Student: The target is an ABM domain-containing protein, with this sequence: MARIVVAGIVEFAPEVRDEALIKGKELIEGAYTEKGCIHYLWTADLNHPGRVVVYEEWECADDLEAHLKGEWYRNMFGHLAQFNIVGAETNKFRIDRKEPVYGKDGIATAYFTDENT

The starting minibinder is: MSPKDERIFDAAMGIFYKAAQILLENGGKLTAAQKKDFKSKLYVLLDEARGNPELQQTLRDVIKQIEQ

Here is the predicted structure of the unmutated complex.
Amino acid sequence: MARIVVAGIVEFAPEVRDEALIKGKELIEGAYTEKGCIHYLWTADLNHPGRVVVYEEWECADDLEAHLKGEWYRNMFGHLAQFNIVGAETNKFRIDRKEPVYGKDGIATAYFTDENT
Amino acid sequence: MSPKDERIFDAAMGIFYKAAQILLENGGKLTAAQKKDFKSKLYVLLDEARGNPELQQTLRDVIKQIEQ
């Protein structure tokens, strides 16, 4: 099964963003304990007051599904619902290929090694 | 959480996320008609969540966010 990335933003009123993240720390740590959780990042965007950048990485769709039906996901939503959220957009990406940006020669490239397609 | 309560939670989350997408796309505003529609659906879920005080509190928090 393919690796899944979840990425997006959640916008809070600027005055509550940091409180929401700081008080949610244990919920983020809880999500990291779940099967197949590789990354679970909810981070402040210092260039956009109120914005949180979301990045998650899961071994497969079944592991993400278990998270979405699990207690850490529910507790996180219950926590965040107490704060003034003013926007959200999150997407999932099905990953068929992952390669380092810097190859073995140390040179950055946008092209994957199968670029003859 | 029971299967019934899971469905209630999922429905509430869907309503809240839809509202949050509209807020992002429309300069942080919902219309009065949108607020009324979202709240009426949330009040039905709130009644269905009888016996689960924690879920009911989450639903009340969501209703409060929609009203703001």

Tutor: All the structures and binding outcomes here are computed predictions, not assay results.

Student: Can you tell me whether Met13→Thr + Tyr17→Trp in the binder damages the interface?

Tutor: Yes, predicted binding suffers badly. In the parent, our best design so far, both residues sit on helix 1. Met13 rests against target Phe77, while Tyr17 touches target Ala88 and Glu89 and hydrogen-bonds to the backbone of target Thr90. This candidate has no reliable bound structure, and neither replacement can be blamed alone. The parent stays.

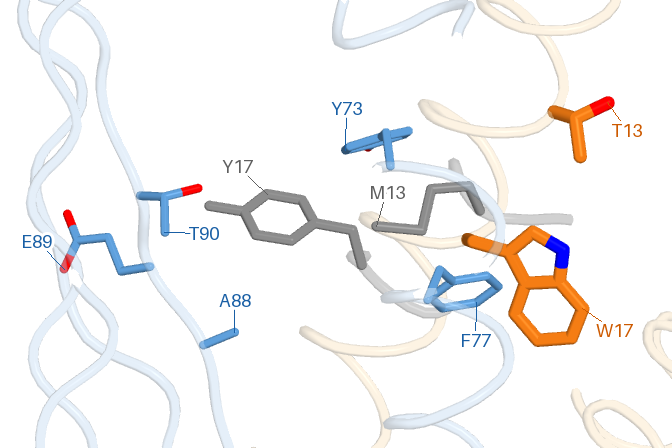
Met13→Thr + Tyr17→Trp is overlaid on the parent's pose, with old side chains gray, new ones orange, and target residues including Phe77, Ala88 and Glu89 blue. The close-ups each come from a single predicted structure, whose polar contacts are dashed; the text follows the consensus of the predictions, so the two can differ.

Student: Is the effect of Met1→Ser on affinity positive, negative, or null?

Tutor: About null, as modelled, so we keep Met1. It lies in the binder's opening loop against target Arg74, whereas serine makes no lasting contact. Meanwhile, binder Asp10 gains a salt bridge to that arginine and binder Ala12 meets target Phe77, which may offset the loss.

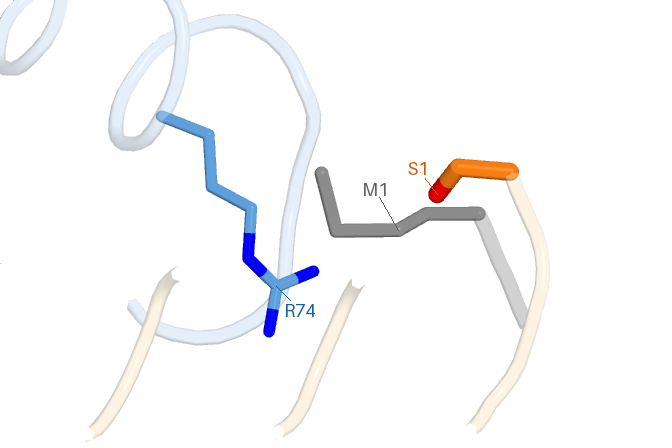
Met1→Ser is shown with target Arg74.

Student: Does Met13→Tyr + Leu23→Trp do anything to binding at all?

Tutor: Yes, it is predicted to weaken it, and the parent stands. On helix 1, Met13 covers target Phe77 and Leu23 covers target Val86. Larger rings might crowd these spots, but the candidate's placement is too uncertain to tell.

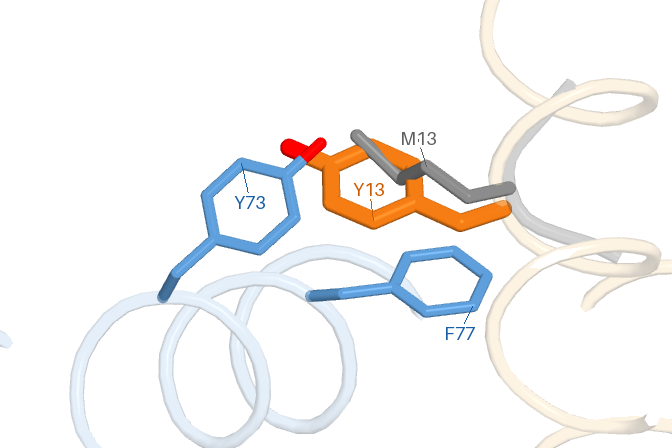
Met13→Tyr appears with target Tyr73 and Phe77.

Student: Tell me whether Met13→Leu alone affects how the binder binds.

Tutor: It seems to: computed binding weakens greatly, so leucine is dropped. It is hydrophobic like methionine, yet no dependable arrangement against target Phe77 emerges. I infer that hydrophobicity alone is not enough here, and that shape matters.

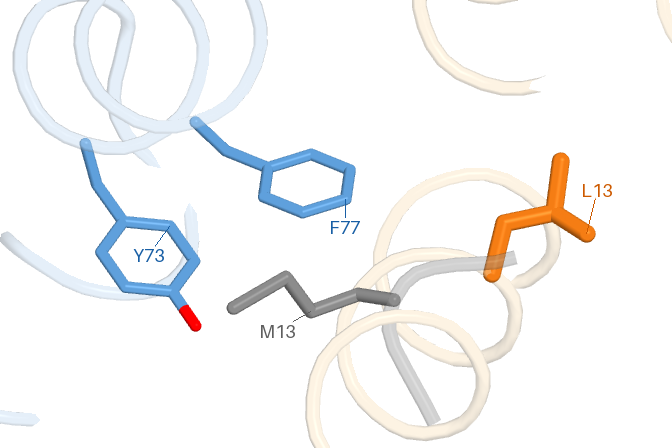
Met13→Leu is laid onto the parent's pose beside target Tyr73 and Phe77.

Student: Up, down, or flat: binding after Asp61→Trp?

Tutor: Far down in the prediction, so Asp61 stays. It sits on helix 3 against Ala81 in a target helix. A bulky indole may not fit where the short acidic side chain does, though there is no trustworthy complex to confirm that.

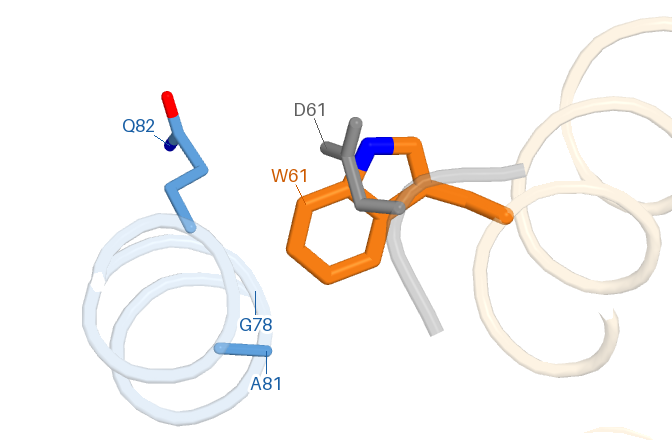
Asp61→Trp is drawn with target Gly78, Ala81 and Gln82.

Student: Would Leu24→Trp + Val62→Tyr damage the interface?

Tutor: Yes, binding is expected to suffer, and neither is kept. Leu24 on helix 1 meets target strand residues Ile9 and Gly87, and Val62 on helix 3 meets target Phe77. Both replacements add bulk, perhaps too much, but the new contacts cannot be read with confidence.

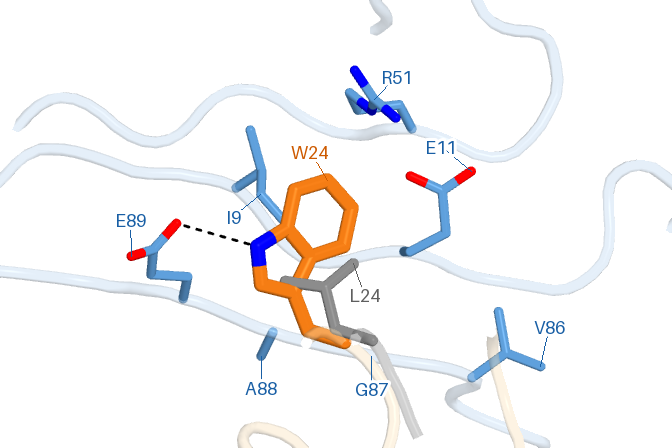
Leu24→Trp is shown among target residues including Ile9, Gly87 and Glu89.

Student: Is Ala20→Gln + Leu23→Val positive, negative, or null for affinity?

Tutor: Strongly negative, by prediction, so the parent continues. Binder Ala20 lies against target Gly87 and Ala88, with a backbone-to-backbone hydrogen bond to the latter. Glutamine might disturb that close approach, and valine might fall short of target Val86. The candidate has no clear docking position, so both ideas are guesses.

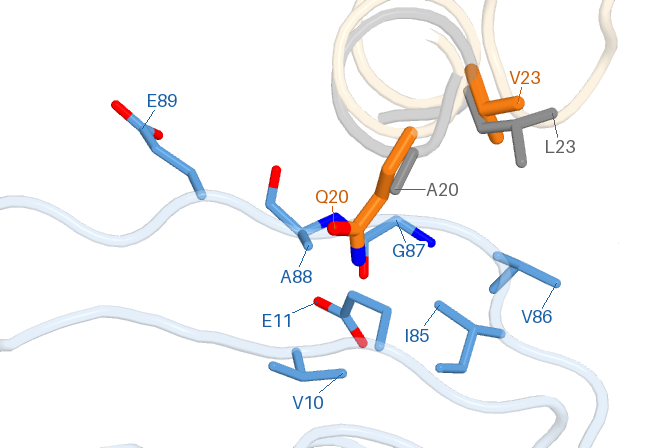
Ala20→Gln + Leu23→Val is superimposed on the parent's pose near target Val86, Gly87 and Ala88.

Student: Does Phe16→Lys + Gln65→Phe change binding at all?

Tutor: Yes, it sharply weakens modelled binding, and both are set aside. Phe16 on helix 1 contacts target Phe77 and Ile85, while Gln65 on helix 3 hydrogen-bonds to the target backbone at Ala81, Phe83 and Ile85. No convincing complex forms, plausibly because lysine brings charge to a hydrophobic patch and phenylalanine lacks the amide for those bonds.

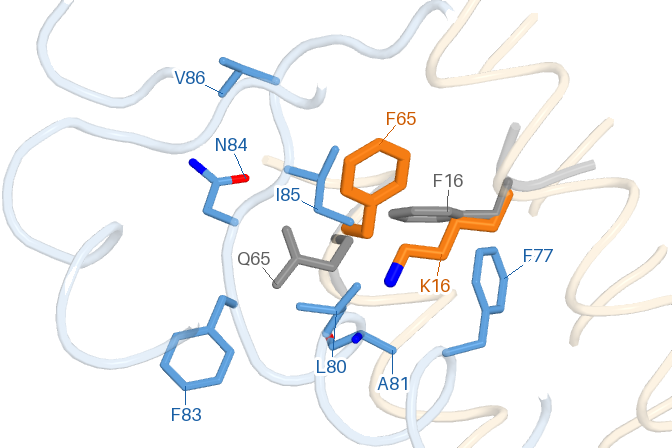
Phe16→Lys + Gln65→Phe appears with target residues including Phe77, Ala81, Phe83 and Ile85.

Student: Tell me whether Tyr17→Arg affects binding.

Tutor: It appears to: predicted binding weakens, and the parent stays. Flexible, charged arginine may be a poor substitute for a ring lying on target Ala88 and Glu89. A salt bridge to that glutamate is conceivable, but no reliable structure supports one.

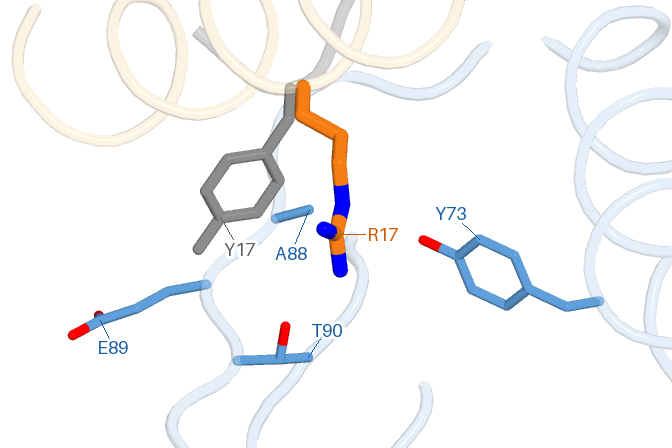
Tyr17→Arg is drawn with target Tyr73, Ala88, Glu89 and Thr90.

Student: Up, down, or flat after Met13→Thr + Gln65→Asn?

Tutor: Far up in predicted binding, and this candidate becomes the parent. Binder Thr13 still touches target Phe77, and binder Asn65 keeps the bonds to the target backbone at Ala81, Phe83 and Ile85. Binder Tyr17 trades target Glu89 and Thr90 for Phe77, and binder Leu24 picks up that glutamate. Shorter side chains may let the helices settle better, but the contacts do not explain so large a gain, and neither replacement earns sole credit.

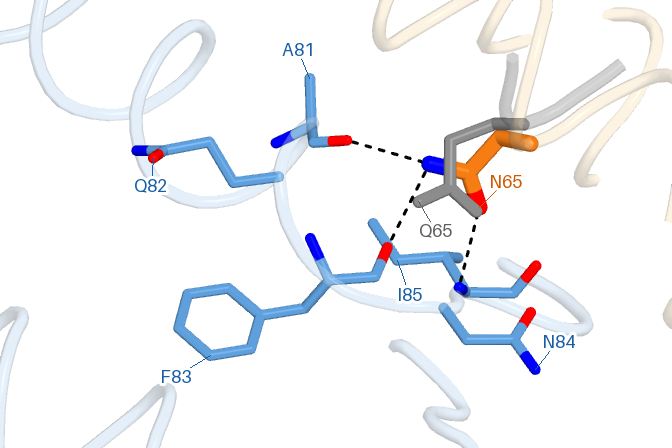
Gln65→Asn is shown with the target stretch from Ala81 to Ile85.

Student: Can you say whether Phe9→Glu + Val62→Gly damages the interface?

Tutor: Yes, computed binding suffers severely, so neither carries forward. Phe9 on helix 1 contacts target Tyr73, Arg74 and Phe77, and binder Val62 also touches that last ring. The candidate cannot be placed reliably. It probably loses hydrophobic cover, and glycine may also loosen helix 3.

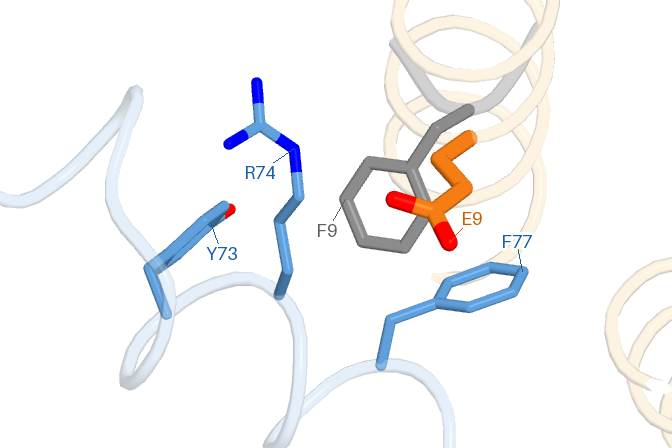
Phe9→Glu appears with target Tyr73, Arg74 and Phe77.

Student: Is the effect of Gln21→Arg + Leu23→Lys positive, negative, or null?

Tutor: Positive for predicted affinity, making this the new parent. On helix 1, Gln21 only grazes target Ala88, whereas arginine lies against target Glu89 and forms a salt bridge with it. Binder Lys23 retains the contact with target Val86 and adds a hydrogen bond to the backbone of target Ile85. Long side chains with charged tips can pack and bond at once, which may help at either position. Elsewhere, binder Phe16 gains target Ala81, while binder Phe9 and Leu24 lose target Tyr73 and Glu89, respectively.

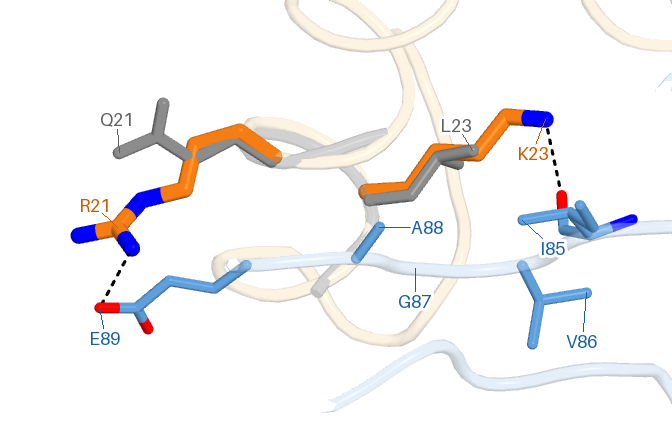
Gln21→Arg + Leu23→Lys is drawn with target Ile85 through Glu89.

Student: Does Tyr17→Trp do anything to binding in this parent?

Tutor: Yes, it strengthens modelled binding and is carried forward. Tyrosine touches target Phe77 and Ala88. Tryptophan keeps both and reaches target Val10 and Leu80, suggesting that its larger ring fills more of a hydrophobic patch between helix and strands. The first candidate also has Thr13 and Trp17 and fares very poorly, but lacks binder Arg21, Lys23 and Asn65, so context appears to matter.

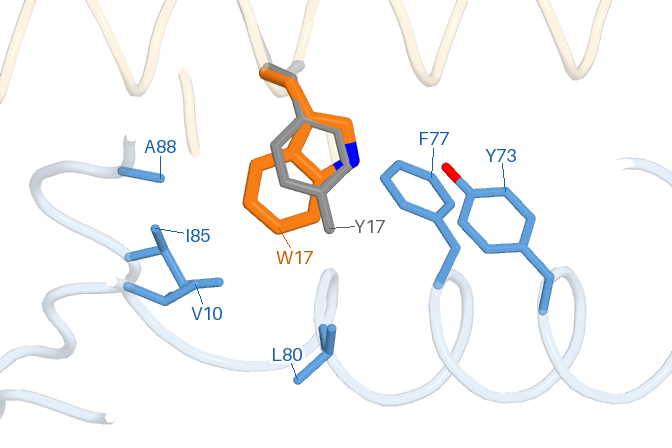
Tyr17→Trp is shown among target residues including Val10, Phe77, Leu80 and Ala88.

Student: Tell me whether Phe9→Arg + Thr58→Leu affects the interaction.

Tutor: It seems to: predicted binding weakens, so the parent is unchanged. Binder Arg9 still touches target Arg74, but brings like charges together and loses target Phe77. On helix 3, Leu58 meets target Phe77 as threonine does. Binder Arg21 gains hydrogen bonds with target Ala88 and Asn91, while binder Met1 leaves target Arg74. Repulsion and lost aromatic packing are plausible causes, though neither replacement is tested alone.

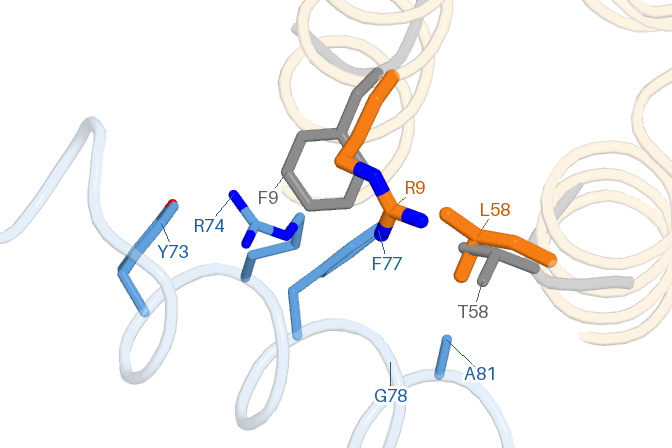
Phe9→Arg + Thr58→Leu appears with target residues including Arg74 and Phe77.

Student: Is binding up, down, or flat after Phe9→Leu + Ala20→Lys?

Tutor: Down, as computed, and we keep the parent. Binder Leu9 holds on to target Arg74 and Phe77. Binder Lys20 keeps alanine's contacts and also touches target Ile85, bonding to its backbone, while binder Lys23 loses its bond there. Binder Glu6 and Asp10 engage target Arg74 in place of Met1, and binder Thr13 reaches target Tyr73. The lysines may compete, but the contacts do not clearly explain the decline.

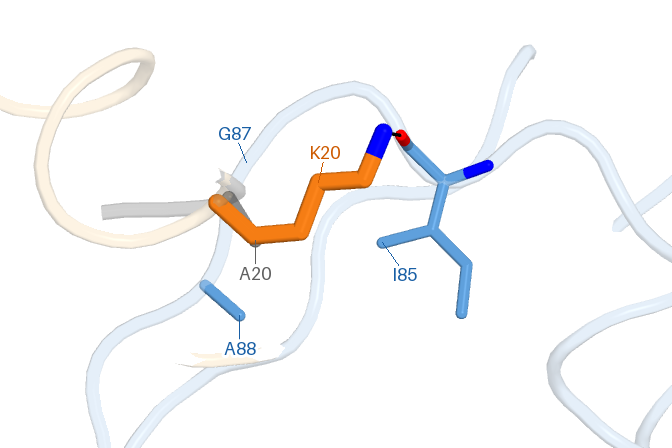
Ala20→Lys is drawn with target Ile85, Gly87 and Ala88.

Student: Would you say Glu6→Arg + Asn65→Tyr damages the interface?

Tutor: Yes, predicted binding suffers greatly, and neither is kept. Glu6 on helix 1 has no stable target contact. Arginine there touches target Lys69 and bonds to its backbone, but sits near the positive target Arg74. Binder Tyr65 lies against target Asn84 and Ile85, keeping the bond to the latter's backbone but losing those to target Ala81 and Phe83. Binder Lys23 also lets go of target Ile85 and Val86. These losses and the repulsion may outweigh new contacts from binder Trp17, Arg21 and Leu24.

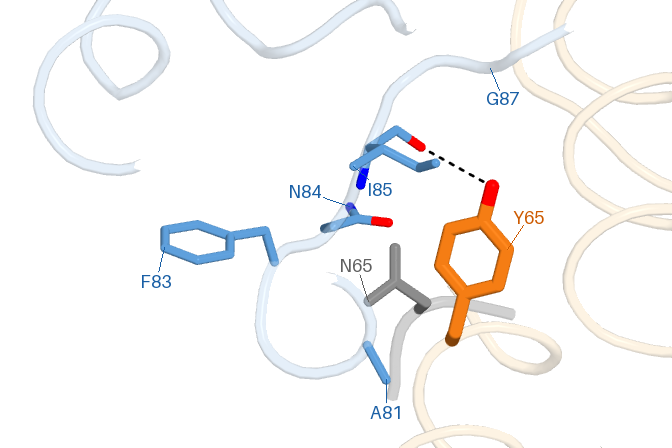
Asn65→Tyr is shown with target residues including Ala81, Phe83, Asn84 and Ile85.

Student: Which candidate ranks highest overall?

Tutor: The one carrying Met13→Thr + Tyr17→Trp + Gln21→Arg + Leu23→Lys + Gln65→Asn. It has a confidently modelled interface and is predicted to bind far better than the start. Its sequence is: MSPKDERIFDAATGIFWKAARIKLENGGKLTAAQKKDFKSKLYVLLDEARGNPELQQTLRDVIKNIEQ

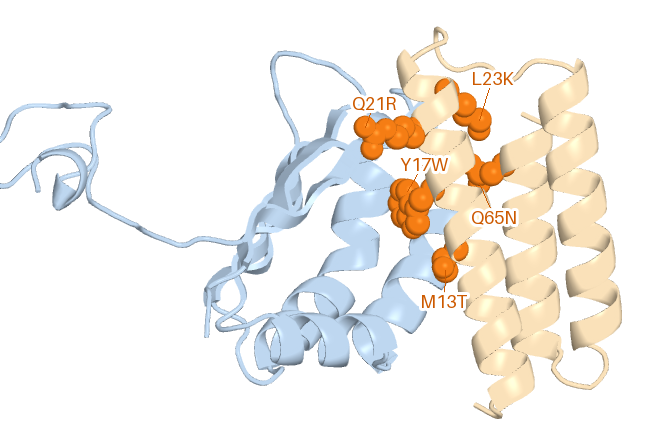
The whole final complex shows the target in pale blue and the binder in pale orange, with side chains that differ from the start as orange spheres.

Student: What does this target want from a binder?

Tutor: The predictions favor surrounding target Phe77 with aromatic binder residues, Phe9, Phe16 and Trp17, supported by compact Thr13, Thr58 and Val62. Along the target strand, they favor a small Ala20 and an aliphatic Leu24 on the binder, with long basic side chains at 21 and 23 to reach target Glu89 and the backbone of target Ile85. At binder position 65, they favor a short amide that bonds to the target backbone at Ala81, Phe83 and Ile85. Several of these preferences rest on paired replacements, and Thr13 and Trp17 are favored only in the company of other changes.

They disfavor leucine at binder position 13, arginine at 17 and tryptophan at 61. Less certainly, they argue against charge at 9 or 16, positive groups near target Arg74, long side chains at 20, and aromatic rings at 13, 23, 24, 62 or 65.